Target, a THIF-type NAD/FAD binding fold domain-containing protein from the Bacillus cereus group: MIQLYPFNVDIPIHIVQVGTGGTGSLVAQYVAQQMVTSRITEIKGILADADSIEEKNLRNQYFIKNEIGKKKADVLAKRYSNPFGIDLRSYSEEYIETTDLLMKLFDSLKVNNKKESIKILISCVDNNCAIRS

Starting binder, a 64-residue minibinder: SLEEFLEELEKPFQVRIVEIRGEPFLVFPVRDIEEFRRYFDLILKRYRGDLYRAMRRFVRRNRQ

Predicted complex (target, then binder):
Amino acid sequence: MIQLYPFNVDIPIHIVQVGTGGTGSLVAQYVAQQMVTSRITEIKGILADADSIEEKNLRNQYFIKNEIGKKKADVLAKRYSNPFGIDLRSYSEEYIETTDLLMKLFDSLKVNNKKESIKILISCVDNNCAIRS
Amino acid sequence: SLEEFLEELEKPFQVRIVEIRGEPFLVFPVRDIEEFRRYFDLILKRYRGDLYRAMRRFVRRNRQ
Repeated sequence: MIQLYPFNVDIPIHIVQVGTGGTGSLVAQYVAQQMVTSRITEIKGILADADSIEEKNLRNQYFIKNEIGKKKADVLAKRYSNPFGIDLRSYSEEYIETTDLLMKLFDSLKVNNKKESIKILISCVDNNCAIRS
Repeated sequence: SLEEFLEELEKPFQVRIVEIRGEPFLVFPVRDIEEFRRYFDLILKRYRGDLYRAMRRFVRRNRQ
């Protein structure tokens, strides 16, 4: 028996991932994989990172030489979004250092004035950065 | 219960439930990729309406 309840799909999941280098590139891949397998459950995301790809990133991250100089978040979001039909965007203009900017990013994922969402902030920082709390 | 699930997520301080401008957030400070995969999967398996309401109750209970 298949039971469809509209309210089970009414609460979207909105994800903002901060940091896309090192472990962050692996996290982004996994998040995208889960978004692909959950497409009917409305998951949307933003990869937020102002860092650009450098030669040192080729060794332990999912980047290649001809991507040097491009923004990590832009490359990863583009790589995973269109080919797989998922809504994964990027924000690479600046680092996320304020609540105002963070909320602006989450607000940009809203559709049709729905206010309720499961909001997930994923922090992938290599330094002893204290994530805003 | 969902509340026990949320408490168990916070015990290893892998996931935090915080309030920002009246909205509940799940904050994932990723330190280990395998821990992230495990806990992220567990969150995604929950009924979303129930999870949202539990998160709101959780932040209200911990508000000073």

The binder's second strand pairs with the target's strand at K119 to S123. Its second helix lies against the target helix bearing V27, Y30 and Q34, and its third helix sits near target I118. All structures and effects here are computed, not measured in experiments.

Each mutant is made from, and compared with, the best design so far. Swaps are always in the binder, and the residues they touch are the target's.

## Mutant 1

Problem: R21 forms a salt bridge with target D100, F28 touches I122, and helix residues I33 and F36 cover V27. Do R21->V, F28->V, I33->A and F36->K hurt binding?

Solution: Yes, predicted binding suffers badly, and no reliable pose emerges. Shrinking hydrophobic side chains and putting lysine against a nonpolar patch are plausible causes.

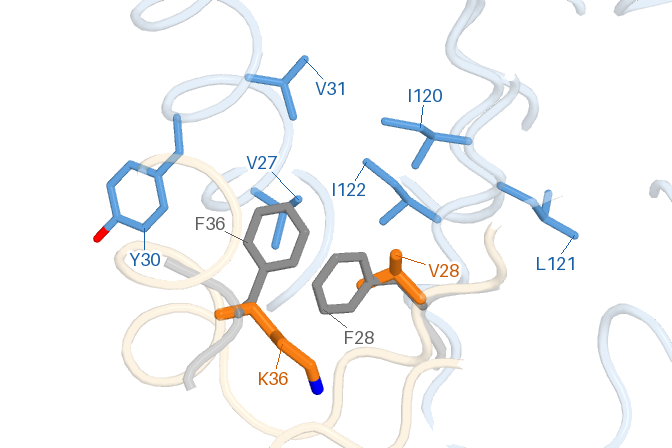
F28->V and F36->K near target V27, Y30 and I122, with old side chains gray, new ones orange and target residues blue. Each close-up shows one of several predicted models, with close polar atoms joined by dashes; some don't hold up in repeat predictions, and the text doesn't count them.

## Mutant 2

Problem: R16 grazes target S133, F25 rests on M103 and F106, and L51 and M55 touch I118. Do R16->N, F25->M, L51->F and M55->R make the association less stable?

Solution: Yes, it is predicted to be less stable. The pose shifts, and although M25 still reaches target F106, the other new residues make no lasting contact. Uncovering I118 may be the cost.

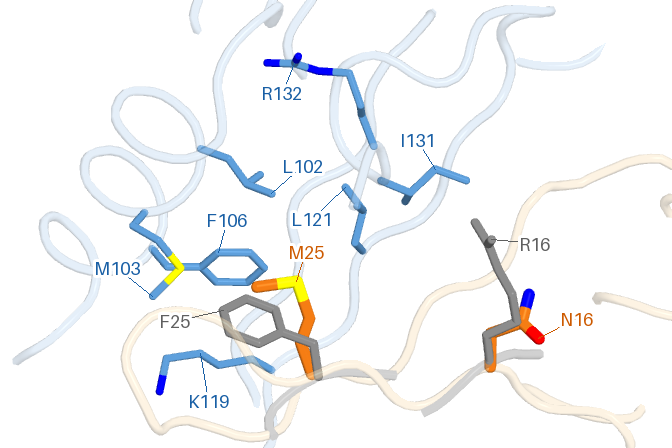
F25->M and R16->N with target M103, F106 and R132.

## Mutant 3

Problem: L26 pairs with the target strand and touches I120, R37 lies on Y30, I43 brushes I120, and L51 covers I118. Could L26->M, R37->Q, I43->M and L51->N give a tighter hold?

Solution: No, the modelled hold is looser. M26 keeps the pairing, Q37 stays on target Y30 and M43 reaches I120. Polar N51 leaves I118, and binder D41 loses its hydrogen bond to Y30; either could matter.

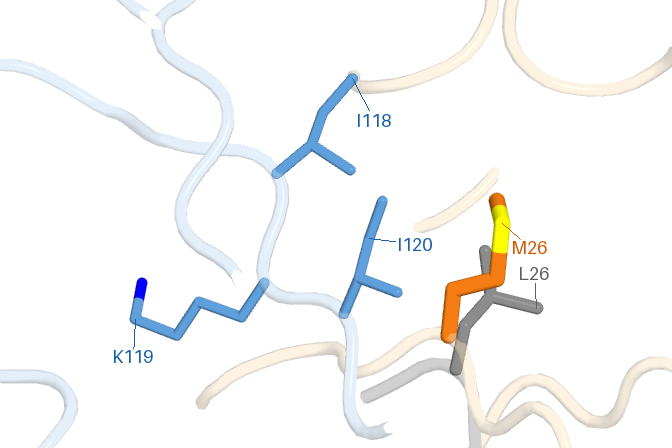
L26->M beside target I118, K119 and I120.

## Mutant 4

Problem: In the second helix, I33 touches target L26 and V27, and L44 touches Q34. Are I33->R and L44->F together beneficial, detrimental or neutral?

Solution: Strongly detrimental, by prediction. F44 finds target I13 and I120, but R33 trades V27 for T23, and binder V30 also leaves V27. Arginine probably suits this hydrophobic spot poorly.

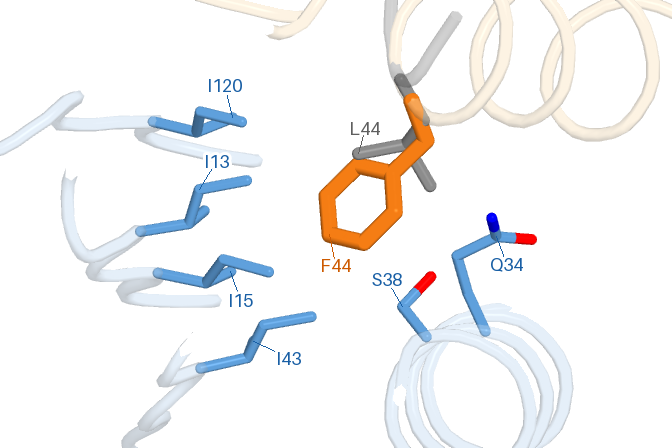
L44->F among target I13, Q34 and I120.

## Mutant 5

Problem: Along the pairing strand, V27 touches target L121, F28 touches I122 and P29 grazes S123, while helix residue R37 lies on Y30. Can V27->I, F28->M, P29->R and R37->K be regarded as beneficial?

Solution: Yes, the predicted engagement improves, and all four swaps carry forward. M28 keeps its backbone hydrogen bonds and now meets target I120, while the others keep their partners. Flexible methionine and larger isoleucine may fit better, but no swap is isolated.

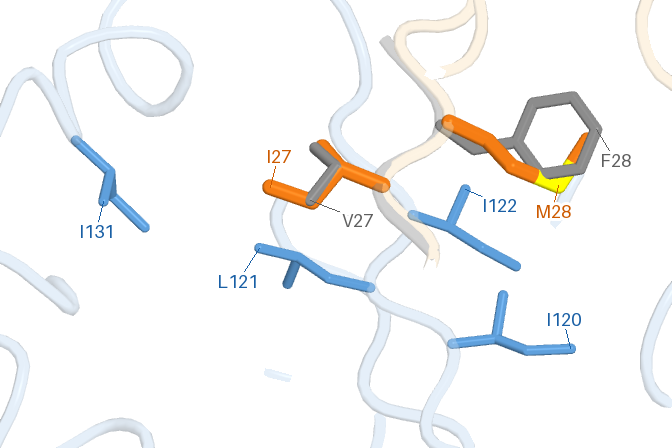
F28->M and V27->I along target I120, L121 and I122.

## Mutant 6

Problem: E23 forms a salt bridge with target K119, L26 pairs with the strand, R29 grazes S123, and loop residue R48 hydrogen-bonds to I11, T41 and E42. Is binding diminished by E23->P, L26->Y, R29->L and R48->L?

Solution: Yes, computed binding is diminished. In a shifted pose, P23 and Y26 reach target I118, and L48 touches only I40. Losing the salt bridge and several third-helix contacts may outweigh these gains.

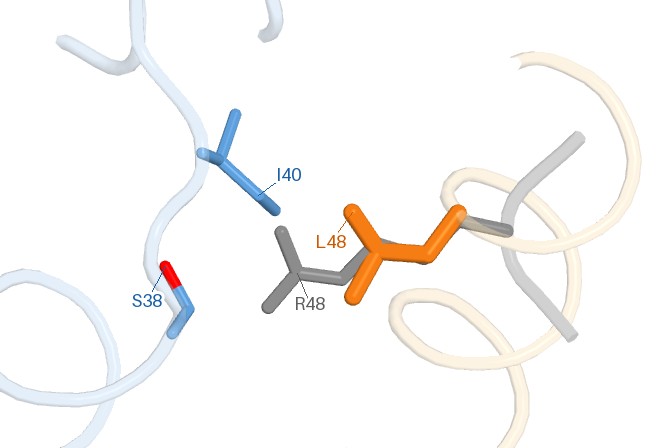
R48->L near target S38 and I40, with the old binder laid onto the new pose.

## Mutant 7

Problem: R48 makes its hydrogen bonds around target I11 and T41, while D50 brushes N8. Do R48->S and D50->E hurt binding?

Solution: No, predicted binding is essentially unchanged, and neither swap is kept. Both new residues contribute little contact, but binder Y47 now hydrogen-bonds to the target backbone at V9 and I11, apparently compensating.

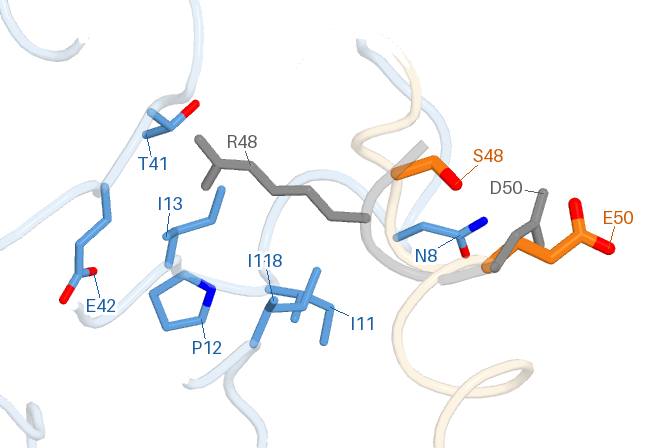
R48->S and D50->E near target N8, I11 and T41.

## Mutant 8

Problem: M28 rests on target I120 within the strand pairing, and G49 lightly meets N8 and I11. Do M28->D and G49->H make the association less stable?

Solution: Yes, far less stable in the model, with no dependable pose. Aspartate favors strands poorly and would bury a charge beside isoleucine, though H49 may also contribute.

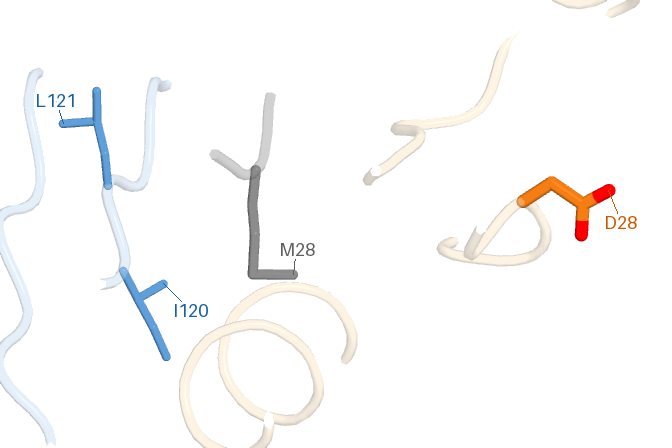
M28->D by target I120 and L121, with the mutant laid onto the earlier design's pose.

## Mutant 9

Problem: I43 brushes target I120, R48 bonds to I11, T41 and E42, and G49 grazes I11. Could I43->V, R48->S and G49->S give a tighter hold?

Solution: No, the predicted hold stays similar, so the best design so far stands. The new residues touch only lightly, while binder Y47 settles on target I11, I13 and I40, again seeming to replace the arginine.

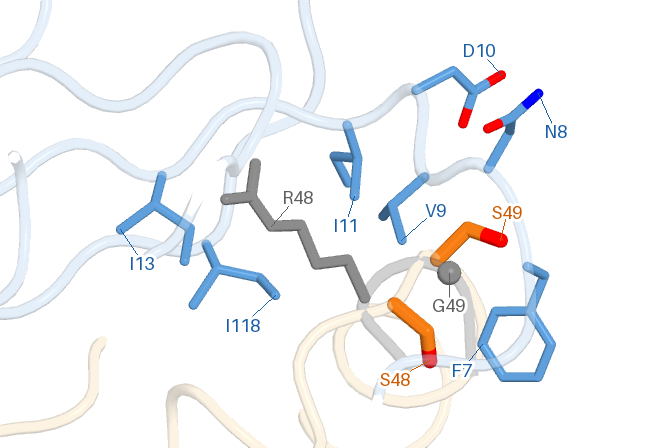
R48->S and G49->S near target V9, I11 and I118.

## Mutant 10

Problem: I20 touches target M103, R21 pairs with D100, V30 meets V27 and C124, and I33 covers L26 and V27. Which label fits I20->R, R21->Y, V30->L and I33->V: beneficial, detrimental or neutral?

Solution: Detrimental, by a wide computed margin. R20 moves to target T99, Y21 takes over M103, and L30 adds T23. V33 touches only T23, so weaker cover of the target helix is one possible cause.

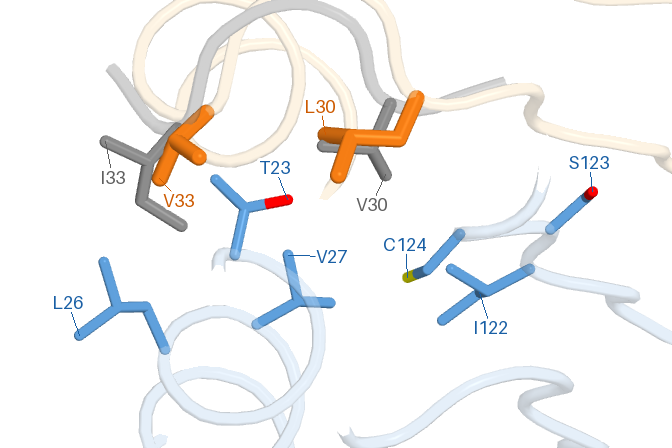
V30->L and I33->V against target T23, L26 and V27.

## Mutant 11

Problem: R21 has its salt bridge to target D100, and R48 its hydrogen bonds to I11, T41 and E42. Can R21->E and R48->S be regarded as beneficial?

Solution: No, they are predicted to be inconsequential and are not adopted here. E21 leans on target M103, and binder Y47 again engages I11. The salt bridge appears dispensable.

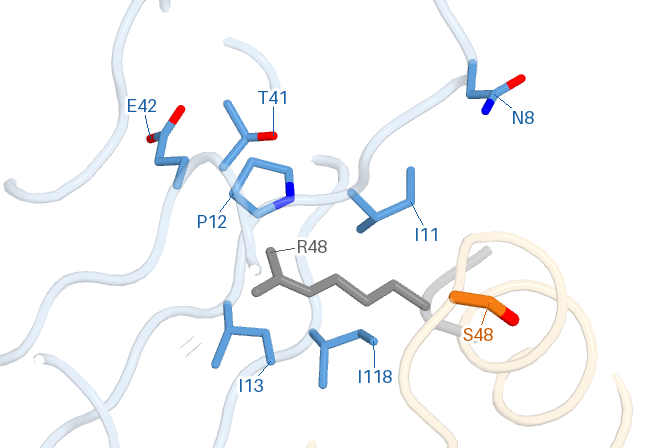
R48->S near target I11, T41 and I118.

## Mutant 12

Problem: K37 lies on target Y30, L44 on Q34 and L51 on I118. Is binding diminished by K37->R, L44->K and L51->S?

Solution: Yes, predicted binding falls sharply. R37 stays on target Y30 and K44 hydrogen-bonds to Q34, but S51 leaves I118. Binder M28, V30 and F40 also lose hydrophobic contacts, which a polar bond probably cannot repay.

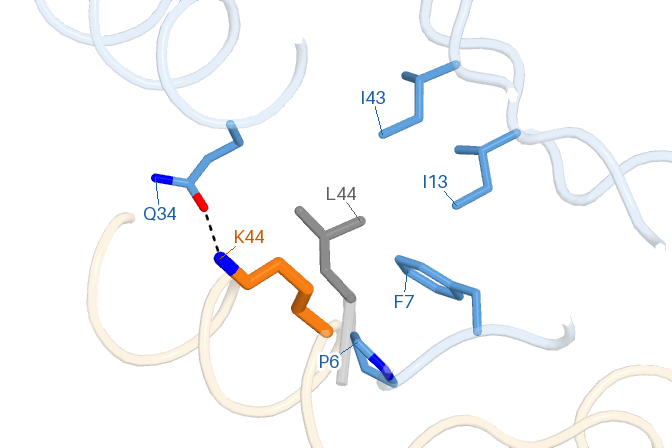
L44->K near target F7, I13 and Q34.

## Mutant 13

Problem: L26 pairs with the target strand, V30 touches V27 and C124, and R48 and G49 sit by I11. Do L26->Q, V30->T, R48->Y and G49->A hurt binding?

Solution: Yes, greatly, according to the prediction. The strand hydrogen bonds survive and Y48 reaches target V9, but T30 gives up its side-chain contacts. Binder D41 and L51 also disengage, suggesting that backbone pairing alone is insufficient.

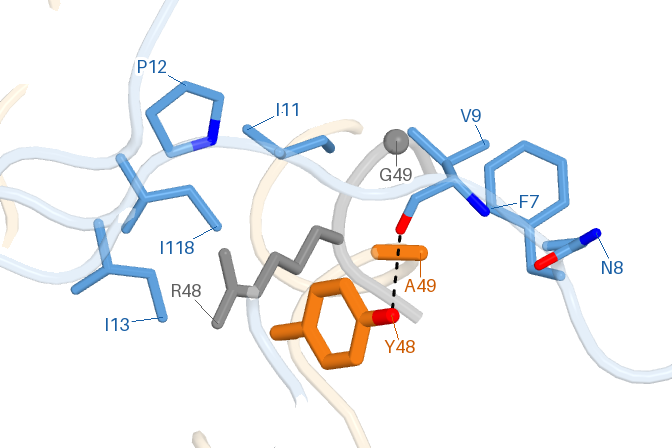
R48->Y and G49->A near target V9, I11 and I118.

## Mutant 14

Problem: R21 pairs with target D100, F25 rests on M103, F106 and K119, and R48 bonds around I11. Do R21->E, F25->V and R48->S make the association less stable?

Solution: No, the modelled association becomes more stable, and all three carry forward. V25 keeps target F106 and K119, while binder E21 and E23 reach M103, despite E21 lying near negative D100. Only F25->V separates this from mutant 11, so it earns the credit in this setting, perhaps because valine favors strands and leaves its neighbors room.

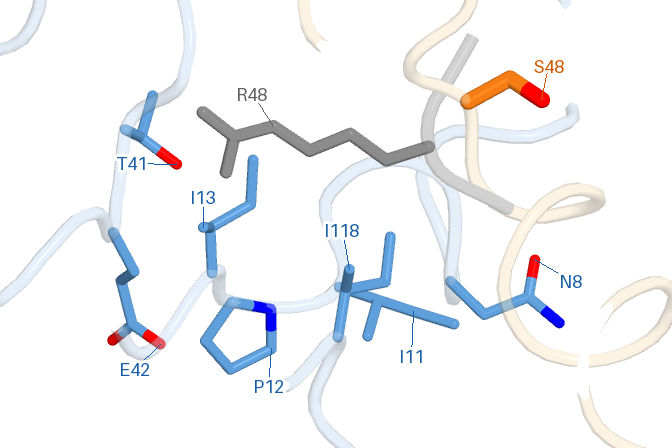
R48->S beside target I11, I13 and I118.

## Mutant 15

Problem: L26 pairs with target K119 and L121 through its backbone, and I43 brushes I120. Could L26->I and I43->V give a tighter hold?

Solution: Yes, a tighter hold is predicted, and both are kept. Their own contacts do not change, but binder F40 gains target I120 and I122, and M55 gains I118. The swaps may let the helices settle closer.

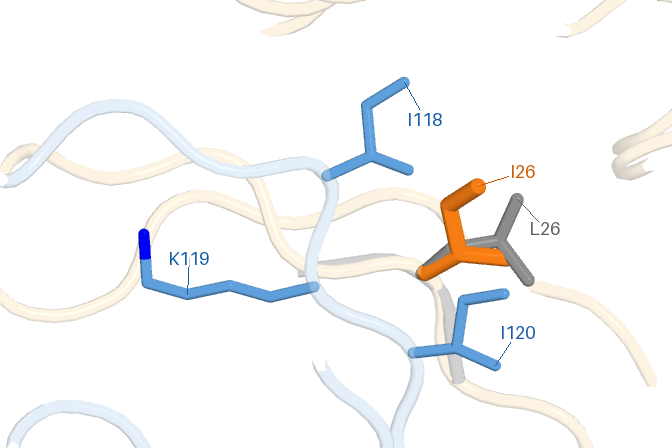
L26->I alongside target I118, K119 and I120.

## Mutant 16

Problem: E21 touches target M103, I26 pairs with the strand, and F36 sits on V27, V31 and I122. Are E21->D, I26->E and F36->Y beneficial, detrimental or neutral?

Solution: Heavily detrimental in the computation. The pose shifts, D21 loses target M103 while staying near D100, E26 lies against I120, and Y36 trades I122 for Y30. Polar groups on nonpolar surfaces are a likely penalty.

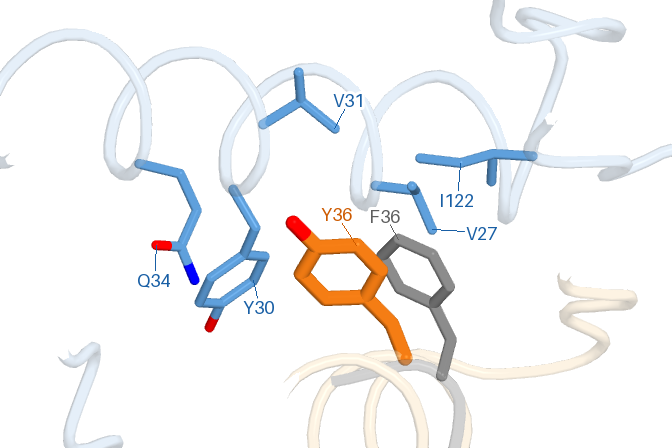
F36->Y among target V27, Y30, V31 and I122.

## Mutant 17

Problem: V25 touches target F106 and K119, R29 grazes S123, and F36 covers V27, V31 and I122. Can V25->L, R29->P and F36->E be regarded as beneficial?

Solution: No, they are predicted to be detrimental. L25 adds target M103 and P29 still only grazes S123, but E36 retains just V27. Replacing an aromatic ring with a charge there is the likeliest cause.

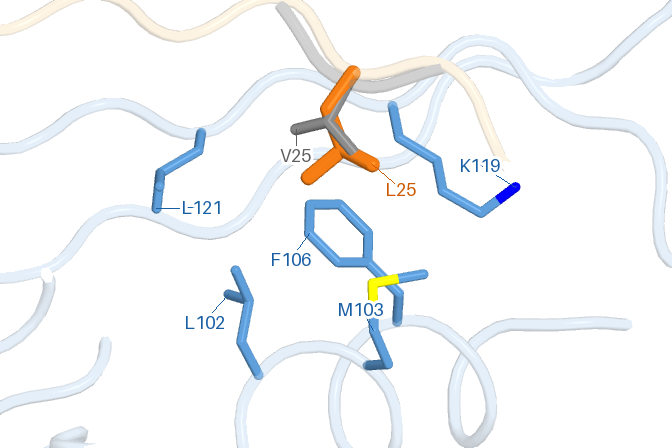
V25->L near target M103, F106 and K119.

## The design and its target

Mutant 15 is the best overall, with a confidently modelled interface and far better predicted binding than the start. It carries R21->E, F25->V, L26->I, V27->I, F28->M, P29->R, R37->K, I43->V and R48->S.

Final binder: SLEEFLEELEKPFQVRIVEIEGEPVIIMRVRDIEEFKRYFDLVLKRYSGDLYRAMRRFVRRNRQ

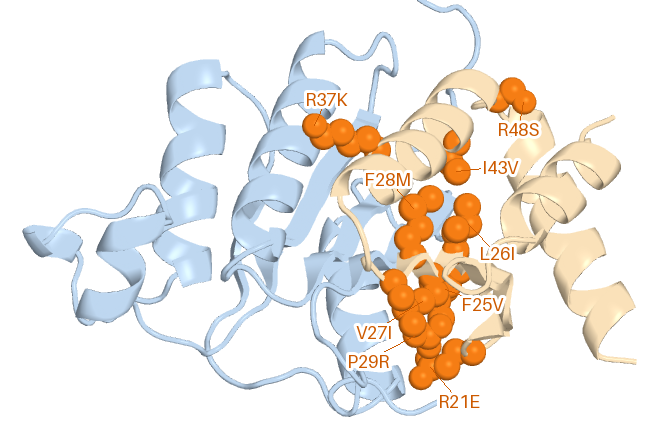
The final complex, with the target pale blue, the binder pale orange and side chains changed from the start as orange spheres.

The predictions favor a binder strand that pairs with target K119, L121 and S123 and carries hydrophobic side chains: valine at 25, isoleucine at 26 and 27, and methionine at 28. They also favor nonpolar cover of the target helix and neighboring strand by binder V30, I33, F36 and F40, with L44 on target Q34 and L51 on I118. Binder E23 supplies a salt bridge to target K119, while the arginines at 21 and 48 seem replaceable, the latter when Y47 takes over at target I11.

The predictions argue against charged or polar side chains at binder positions 26, 28, 30, 33, 36, 44 and 51, although those swaps always came with others and their individual costs remain uncertain.